# Residue replacements in a minibinder against a Streptomyces TetR family protein

The target was a TetR family transcriptional regulator C-terminal domain-containing protein from Streptomyces.

Target sequence: MQADDPVEAIDAFFALWRDRLVESGFRSGCPIVAVAVETNDEAPQLARSAATVFARWQEALAALFVRHGLPEERGKRLSAFIIAAVEGAVIMCRAEQSTAPLEATATEIHDLLAYTLRDRPGTGHPPQL

Starting minibinder sequence: GDEEIKETLKAYKDSPAGQRLADDVINVVIFMVKSGEADKKDAEEKKKFLEEAGYDKEADELIEKLS

Here is the predicted structure of the unmutated complex.
């Protein structure tokens, strides 16, 4: 269930962020994007490490989408969109002291993916090597 | 790659930035395992990586969340 359903995988992705925010009382969890942007000139080692981790997020999401039938370029764009959305939502959650922005974002992404992946040719077929 | 991230984690130990980077490393691995893009052996390797960087609590959390 969790491993093979991309919509469930994305729901779990948002849940990881929600749990981090709640556990920290909305005090930690400054998005790593904000850290990288704010420190790039002052802490280039930190900025490079943050960028590497973001690239891994994008690659993992894109691989998931391609495995489930999206063309490679569409998978890359959708992955970038989802990461930007969660990072922005986390900033909003900290500002509002509420999970509501993340929950709203997660709902919209869930609906988008459920629609986008509903009729893909790769449904039910394992990816080939 | 991984060695640069490990050195960064060590350099920023006990700071908010180091904690944030560690959290992102954990979340990426959890997502990859739950989505089928990695397996539990990959998670065990990342556990050791976090321990080597001095993040034992976070290494335990990674494994706990995948149980």
């Amino acid at each position: 269930m969790q491993a093979d359903d991309p919509v469930e995988a994305i729901d779990a992705f948002f849940a990881l962020w929600r749990d981090r925010l709640v556990e920290s009382g909305f005090r930690s969890g400054c998005p790593i994007v904000a850290v990288a942007v704010e420190t790039n000139d002052e802490a280039p080692q930190l900025a490079r490490s943050a960028a590497t981790v973001f690239a891994r997020w994008q690659e993992a999401l894109a691989a998931l989408f391609v495995r489930h039938g999206l063309p490679e370029e569409r998978g890359k764009r959708l992955s970038a969109f989802i990461i930007a959305a969660v990072e922005g939502a986390v900033i909003m959650c900290r500002a509002e002291q509420s999970t509501a922005p993340l929950e709203a974002t997660a709902t919209e992404i869930h609906d988008l993916l459920a629609y986008t992946l509903r009729d893909r040719p790769g449904t039910g077929h394992p990816p080939q090597l | 790659g991984d060695e640069e991230i490990k050195e960064t984690l060590k350099a920023y130990k006990d700071s908010p930035a180091g904690q944030r980077l560690a959290d992102d490393v954990i979340n990426v691995v959890i997502f990859m395992v739950k989505s089928g893009e990695a397996d539990k052996k990959d998670a065990e390797e990342k556990k050791k990586f976090l321990e080597e960087a001095g993040y034992d609590k976070e290494a335990d959390e990674l494994i706990e969340k995948l149980s």

All structures and binding effects described here were predicted by computation, and none was measured.

## 1. E4D+K46S

Binder Glu4, in helix 1, formed a salt bridge with target Arg48, while binder Lys46, in helix 3, lay near the similarly charged target Arg56. Predicted affinity was essentially unchanged by the replacements. Asp4 only grazed target Ser49, and Ser46 made no lasting contact. Losing an attraction may have offset relieving a repulsion, or neither mattered much. The starting design remained the parent sequence.

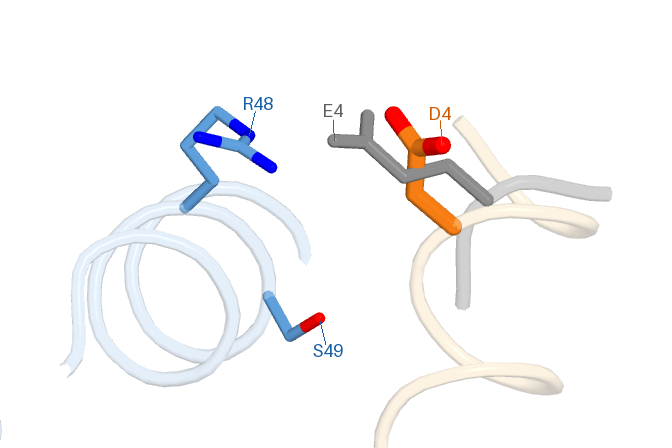
E4D beside target Arg48 and Ser49, with the old side chain in gray, the new one in orange and target residues in blue. The close-ups each come from a single predicted structure, whose polar contacts are dashed; the text follows the consensus of the predictions, so the two can differ.

## 2. D2N+Y12A

In binder helix 1, Asp2 made a salt bridge with target Arg56, and Tyr12 rested against target Leu46. This step gave a predicted loss and was discarded. Asn2 hydrogen-bonded to Arg56 without a complementary charge, and the small Ala12 hardly reached Leu46. Either change could have loosened the helix's hold.

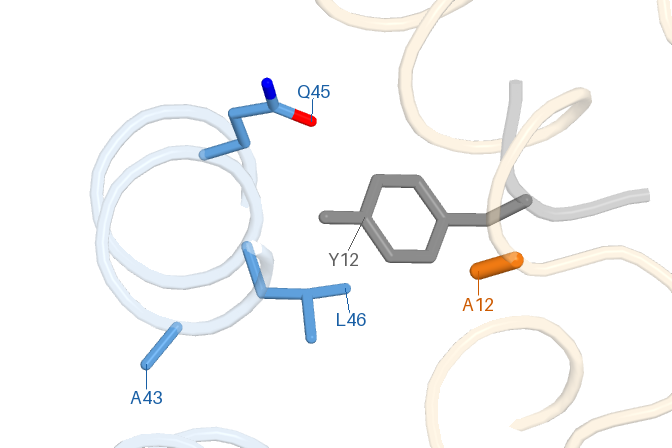
Y12A with target Ala43, Gln45 and Leu46.

## 3. R20S+K46I+F49M

Binder Arg20, in helix 2, lay against target Pro31. In binder helix 3, Lys46 was near target Arg56, and Phe49 had no stable target contact. Predicted affinity increased, and this variant became the parent sequence.

Ser20 hydrogen-bonded to the backbone of target Cys30 and touched target Ile32, which binder Leu21 and Asp24 now also engaged. Ile46 and Met49 stayed off the target. A smaller residue at position 20 may have let helix 2 settle closer, and removing Lys46 may have eased repulsion, but neither effect was isolated.

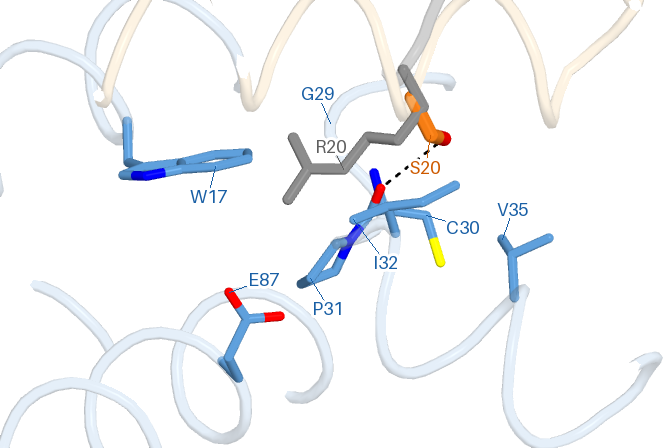
R20S among target Trp17, Gly29, Cys30, Pro31, Ile32, Val35 and Glu87.

## 4. I5L+T8Y+M32Y

Binder Ile5 touched target Thr52, and binder Met32 touched target Ala60. Binder Thr8 nestled among target Gln45, Leu46 and Ser49, hydrogen-bonding to the serine. The variant was far inferior by the score and was dropped. It could not be placed reliably on the target, so its contacts were unknown. One possibility is that tyrosine was too bulky for the site threonine had filled.

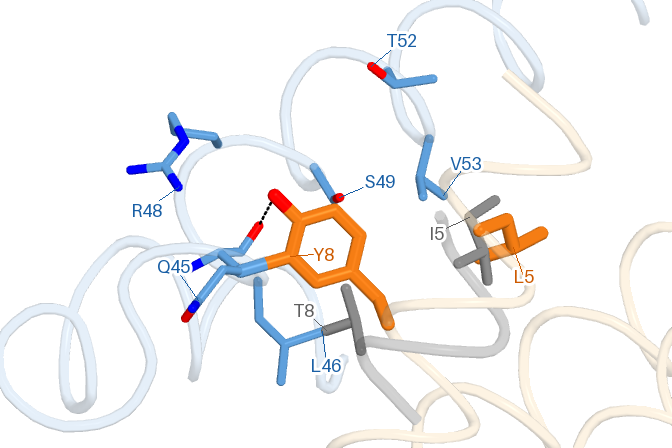
T8Y and I5L with target Gln45, Leu46, Arg48, Ser49, Thr52 and Val53.

## 5. I5D+K40Y+E61Q

Binder Ile5 sat against target Thr52, binder Lys40 had no regular partner, and binder Glu61, in helix 4, formed a salt bridge with target Arg20. A large predicted loss followed, leaving the parent sequence in place. Again, no trustworthy binding arrangement emerged. Putting a charged aspartate into a packing position was a plausible cause, since carboxylates are costly to remove from water.

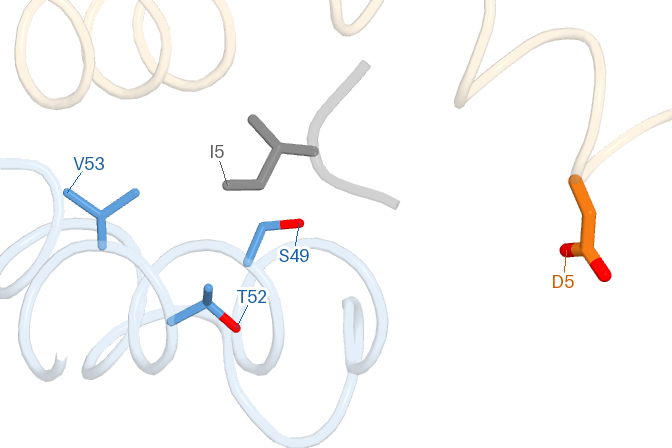
I5D laid onto the parent's pose, beside target Ser49, Thr52 and Val53.

## 6. S20I+V33S

Binder Ser20 bonded to the backbone of target Cys30 and touched Ile32, while binder Val33 brushed target Gln2. Predicted affinity decreased, and neither replacement was kept. Ile20 leaned on Cys30 but lacked a hydroxyl for the hydrogen bond, and binder Leu21 and Asp24 lost contacts with target Ile32. The branched, nonpolar side chain may have fitted poorly against this backbone.

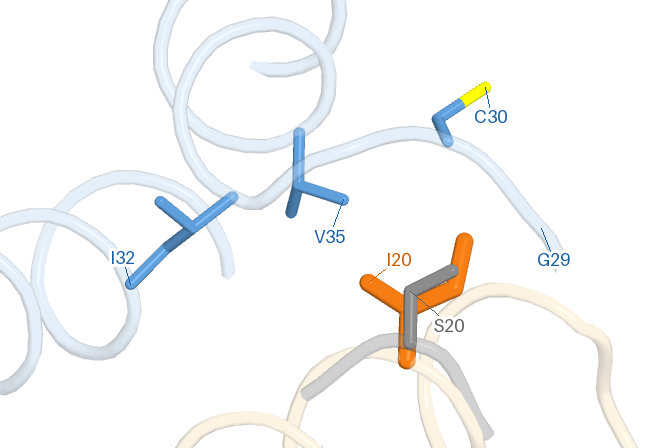
S20I with target Gly29, Cys30, Ile32 and Val35.

## 7. S20Q+M32R+E37N

Binder Ser20 engaged target Cys30 and Ile32, and binder Met32 lay on target Ala60. Glu37, in a binder loop, touched target Ala60 and Ala63 and formed a salt bridge with Arg67. The combination was superior by the score and became the parent sequence.

Gln20 only skimmed the target, Arg32 kept the Ala60 contact, and Asn37 hydrogen-bonded to Arg67 and the Ala60 backbone. Binder Asn27 and Phe31 gained packing against target Trp57, as did binder Val28 against target Arg56. The benefit may have come from reseating helix 2, though no single replacement could be credited.

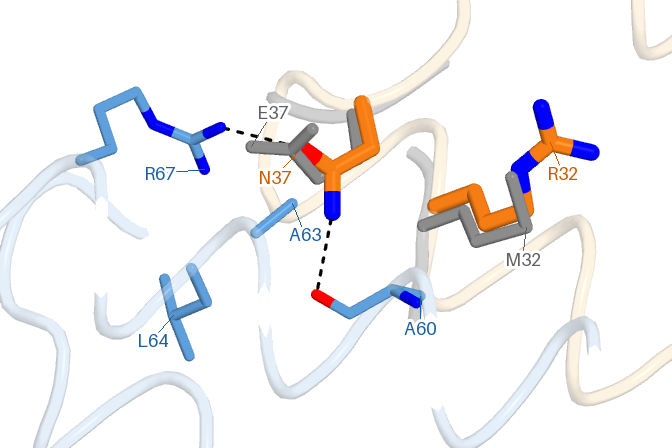
E37N and M32R with target Ala60, Ala63, Leu64 and Arg67.

## 8. F31L+K34R+K65A

Binder Phe31 occupied a hydrophobic site formed by target Ala9, Phe13, Trp57, Ala60 and Leu61. Binder Lys34 shared a backbone hydrogen bond with target Ala3, and binder Lys65 just reached target Glu23. Predicted affinity decreased sharply, and the variant was set aside.

Leu31 retained only Ala60 and Leu61, Arg34 lacked the backbone bond, and Ala65 had no steady partner. Leucine probably could not span the site as the aromatic ring had, although the other replacements may have contributed.

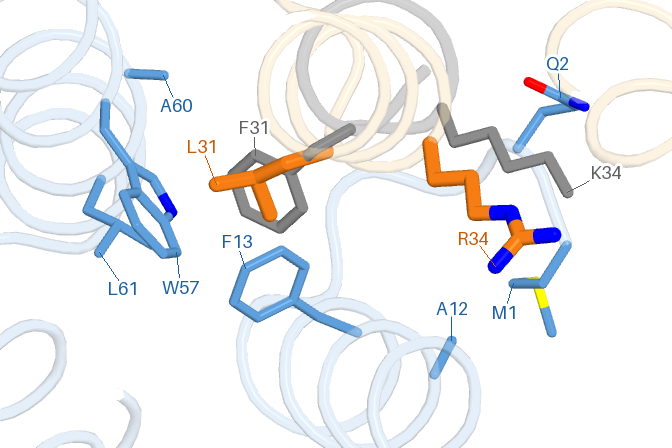
F31L and K34R with target Met1, Gln2, Ala12, Phe13, Trp57, Ala60 and Leu61.

## 9. Y12I+N27A

Binder Tyr12 covered target Leu46, and binder Asn27, in helix 2, lay against target Leu16 and Trp57. The pair was inferior by the score and was not retained. Ile12 scarcely met Leu46, and Ala27 touched target Phe13 in place of the earlier partners. Both smaller side chains may have left useful surface uncovered.

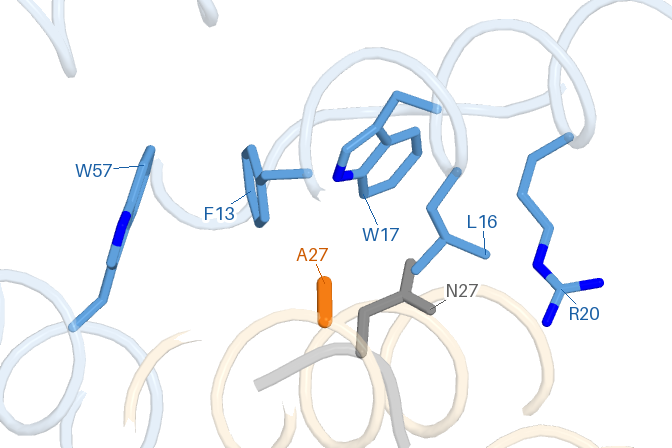
N27A among target Phe13, Leu16, Trp17, Arg20 and Trp57.

## 10. G1Q+D24W+V33T

Binder Gly1 grazed target Arg56. In binder helix 2, Asp24 touched target Ile32, while Val33 had no persistent contact. The predicted loss was large, so the parent sequence stood.

Gln1 and Thr33 changed little, but Trp24 contacted target Trp17, Cys30, Pro31, Val53, Phe54 and Trp57. This broader packing did not explain the result. The bulky ring may have crowded a site better suited to a small acidic residue.

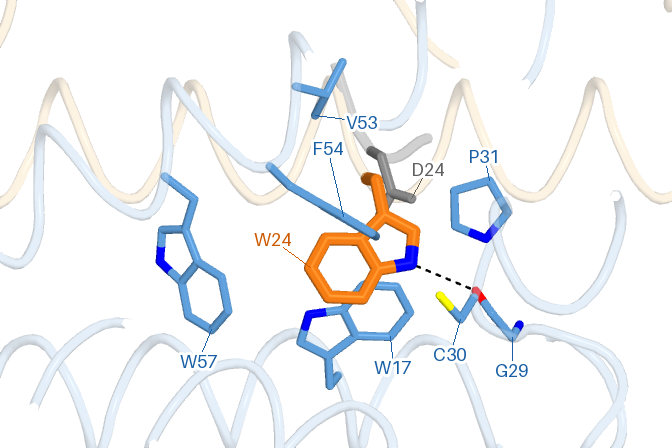
D24W among target Trp17, Gly29, Cys30, Pro31, Val53, Phe54 and Trp57.

## 11. S35T+E61K

Binder Ser35 hydrogen-bonded through its backbone to target Arg67. In this parent, binder Glu61 sat near another negative charge, target Glu23. The step brought a predicted gain, and both replacements were carried forward.

Thr35 preserved the backbone bond, while Lys61 formed a salt bridge with Glu23. Binder Gln20 also gained hydrogen bonds with target Arg20 and Gly29. Turning repulsion into attraction was the likeliest explanation, although E61K was not tested alone.

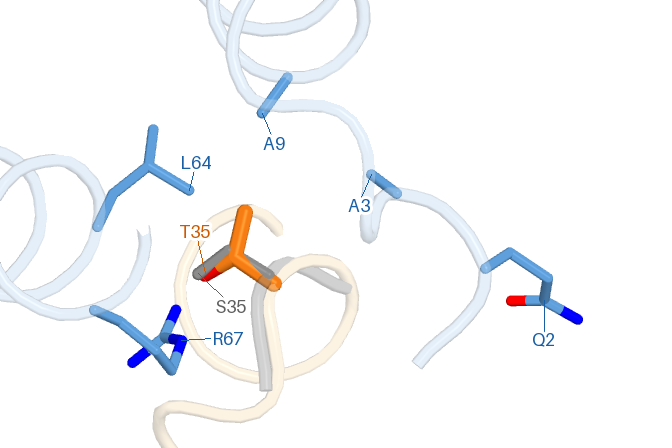
S35T with target Gln2, Ala3, Ala9, Leu64 and Arg67.

## 12. I30V+K34R+I63M

Binder Ile30 rested on target Leu16, binder Lys34 bonded backbone to backbone with target Ala3, and binder Ile63 had no stable target contact. By the score, the variant was about level with the parent sequence, which was retained.

Val30 made only light contact with Leu16, Arg34 kept the backbone bond, and Met63 stayed off the target. The tolerance of K34R here pointed toward F31L as the more likely problem in step 8.

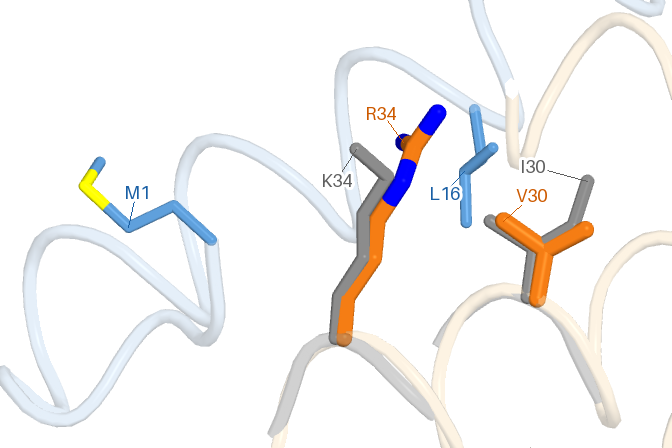
K34R and I30V with target Met1 and Leu16.

## 13. Q20M+V25P+R32N

In binder helix 2, Gln20 hydrogen-bonded with target Arg20 and Gly29, while Val25 and Arg32 lightly touched target Val53 and Ala60, respectively. Predicted affinity decreased greatly, and the variant was rejected. Its placement was too uncertain to assign contacts. Proline lacks the backbone amide hydrogen that a helix relies on, so Pro25 may have distorted the main binding helix.

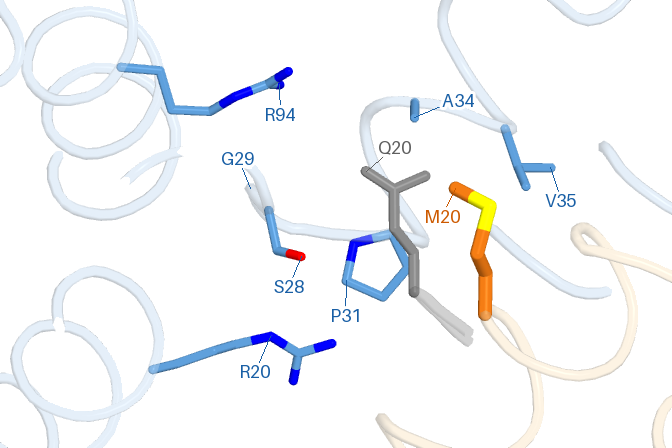
Q20M with target Arg20, Ser28, Gly29, Pro31, Ala34, Val35 and Arg94.

## 14. D2Y+V25A+K61L

Binder Asp2 and Lys61 formed salt bridges with target Arg56 and Glu23, respectively, and binder Val25 brushed target Val53. These replacements produced a large predicted loss and were abandoned.

Tyr2 lay against Arg56, Ala25 still brushed Val53, and Leu61 had no lasting partner. Both salt bridges disappeared, along with one between binder Asp24 and target Arg20. The new packing apparently could not substitute for charge pairing.

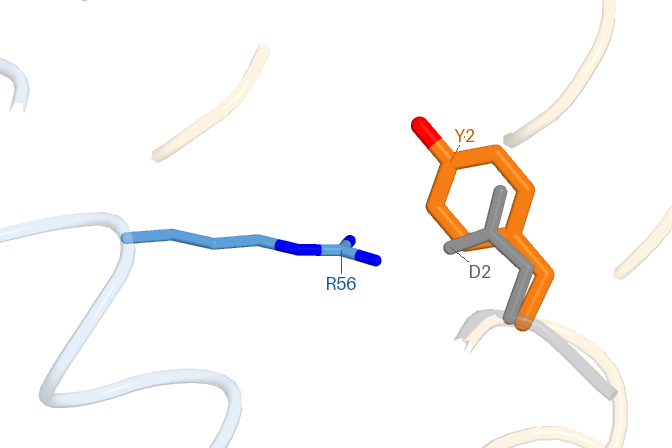
D2Y beside target Arg56.

## 15. T8S+N27V+V28M

Binder Thr8 fitted against target Gln45, Leu46 and Ser49. Binder Asn27 touched target Leu16 and Trp57, and binder Val28 touched target Arg56 and Trp57. The parent sequence stayed, as the variant was far inferior by the score.

Ser8 made hydrogen bonds but lost threonine's packing. Val27 and Met28 reached additional target residues, yet binder Gln20 lost its bonds to target Arg20 and Gly29. The missing methyl group at position 8, or a shift of helix 2, may have outweighed the added contacts.

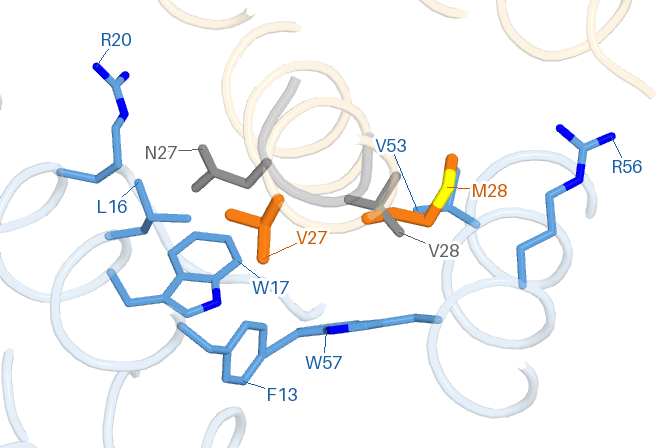
N27V and V28M with target Phe13, Leu16, Trp17, Arg20, Val53, Arg56 and Trp57.

## 16. E4I+Y12E+N37D

Binder Glu4 paired with target Arg48, and binder Tyr12 covered target Leu46. Binder Asn37 by now only skimmed target Ala60, Ala63 and Arg67. Predicted affinity decreased steeply, and nothing was carried forward.

Ile4 traded the salt bridge for packing against target Gln45 and Arg48, Glu12 lost hold of Leu46, and Asp37 remained peripheral. Since the Arg48 bridge had been lost without net cost in step 1, placing a charge near hydrophobic Leu46 was the stronger suspect.

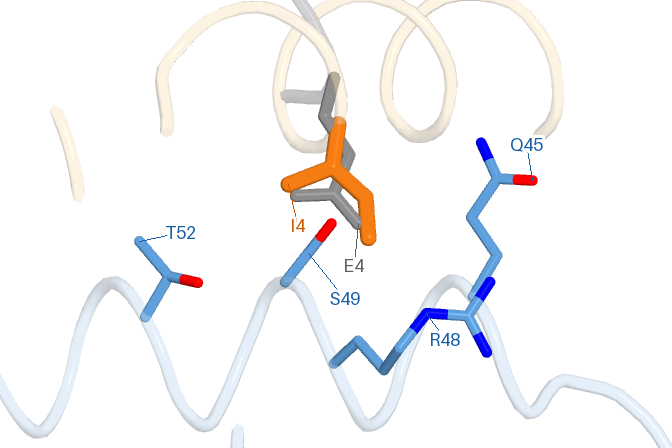
E4I with target Gln45, Arg48, Ser49 and Thr52.

## 17. I26V+I30V

In binder helix 2, Ile26 had no steady target partner, and Ile30 touched target Leu16. There was no clear predicted gain or loss, and the parent sequence was kept. Val26 remained off the target, and Val30 only grazed Leu16. As in step 12, close packing at position 30 appeared dispensable.

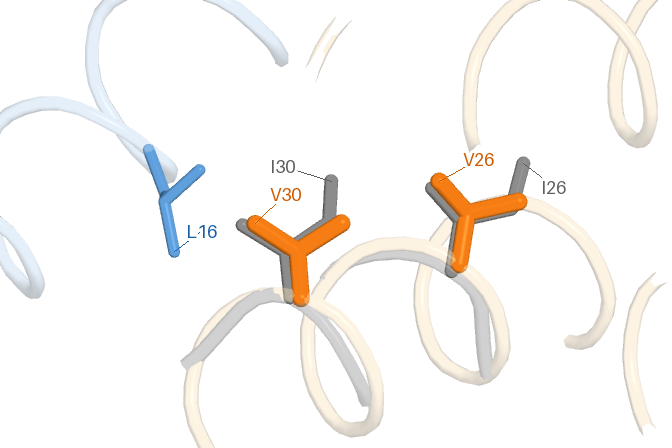
I30V and I26V with target Leu16.

## The resulting design and what the predictions favored

The best design came from step 11 and was far superior to the start by the score. Relative to the starting sequence, it carried R20Q+M32R+S35T+E37N+K46I+F49M+E61K.

Final sequence: GDEEIKETLKAYKDSPAGQQLADDVINVVIFRVKTGNADKKDAEEIKKMLEEAGYDKEADKLIEKLS

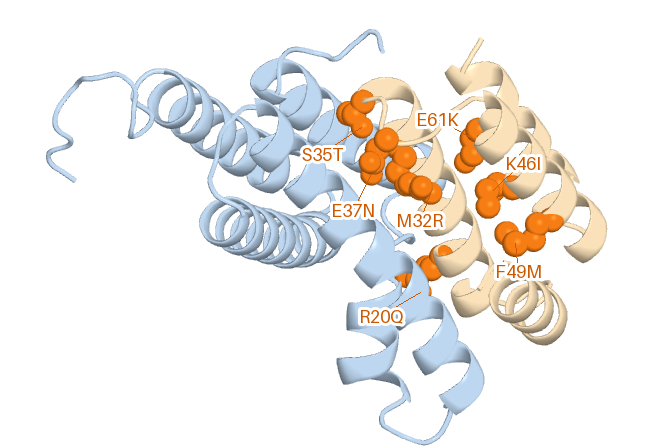
The whole final complex, with the target in pale blue, the binder in pale orange and side chains that differ from the start as orange spheres.

Binder helix 2 carried most of this confidently modelled interface. Because replacements always came in groups, the preferences at individual positions remained inferences. The predictions favored an aromatic Phe31 in the hydrophobic site around target Phe13, Trp57 and Leu61, with compact binder Asn27 and Val28 alongside. They favored a small acidic residue at binder position 24, where aspartate paired with target Arg20 and hydrogen-bonded to Trp57. At binder position 20, neutral polar serine or glutamine suited the target backbone around Gly29 and Cys30.

In binder helix 1, the favored pattern was a nonpolar Ile5 against target Thr52, Thr8 both packing and hydrogen-bonding at target Ser49, and a large Tyr12 over target Leu46. Complementary charges completed the interface, with binder Asp2 facing target Arg56 and binder Lys61 facing target Glu23. Conservative replacements were tolerated at binder positions 4, 26, 30, 34 and 63.

The predictions argued against proline within helix 2, bulky rings at binder positions 8 and 24, acidic residues at 5 and 12, and smaller side chains at 12 and 31. They favored matching shape and charge over simply adding hydrophobic contacts.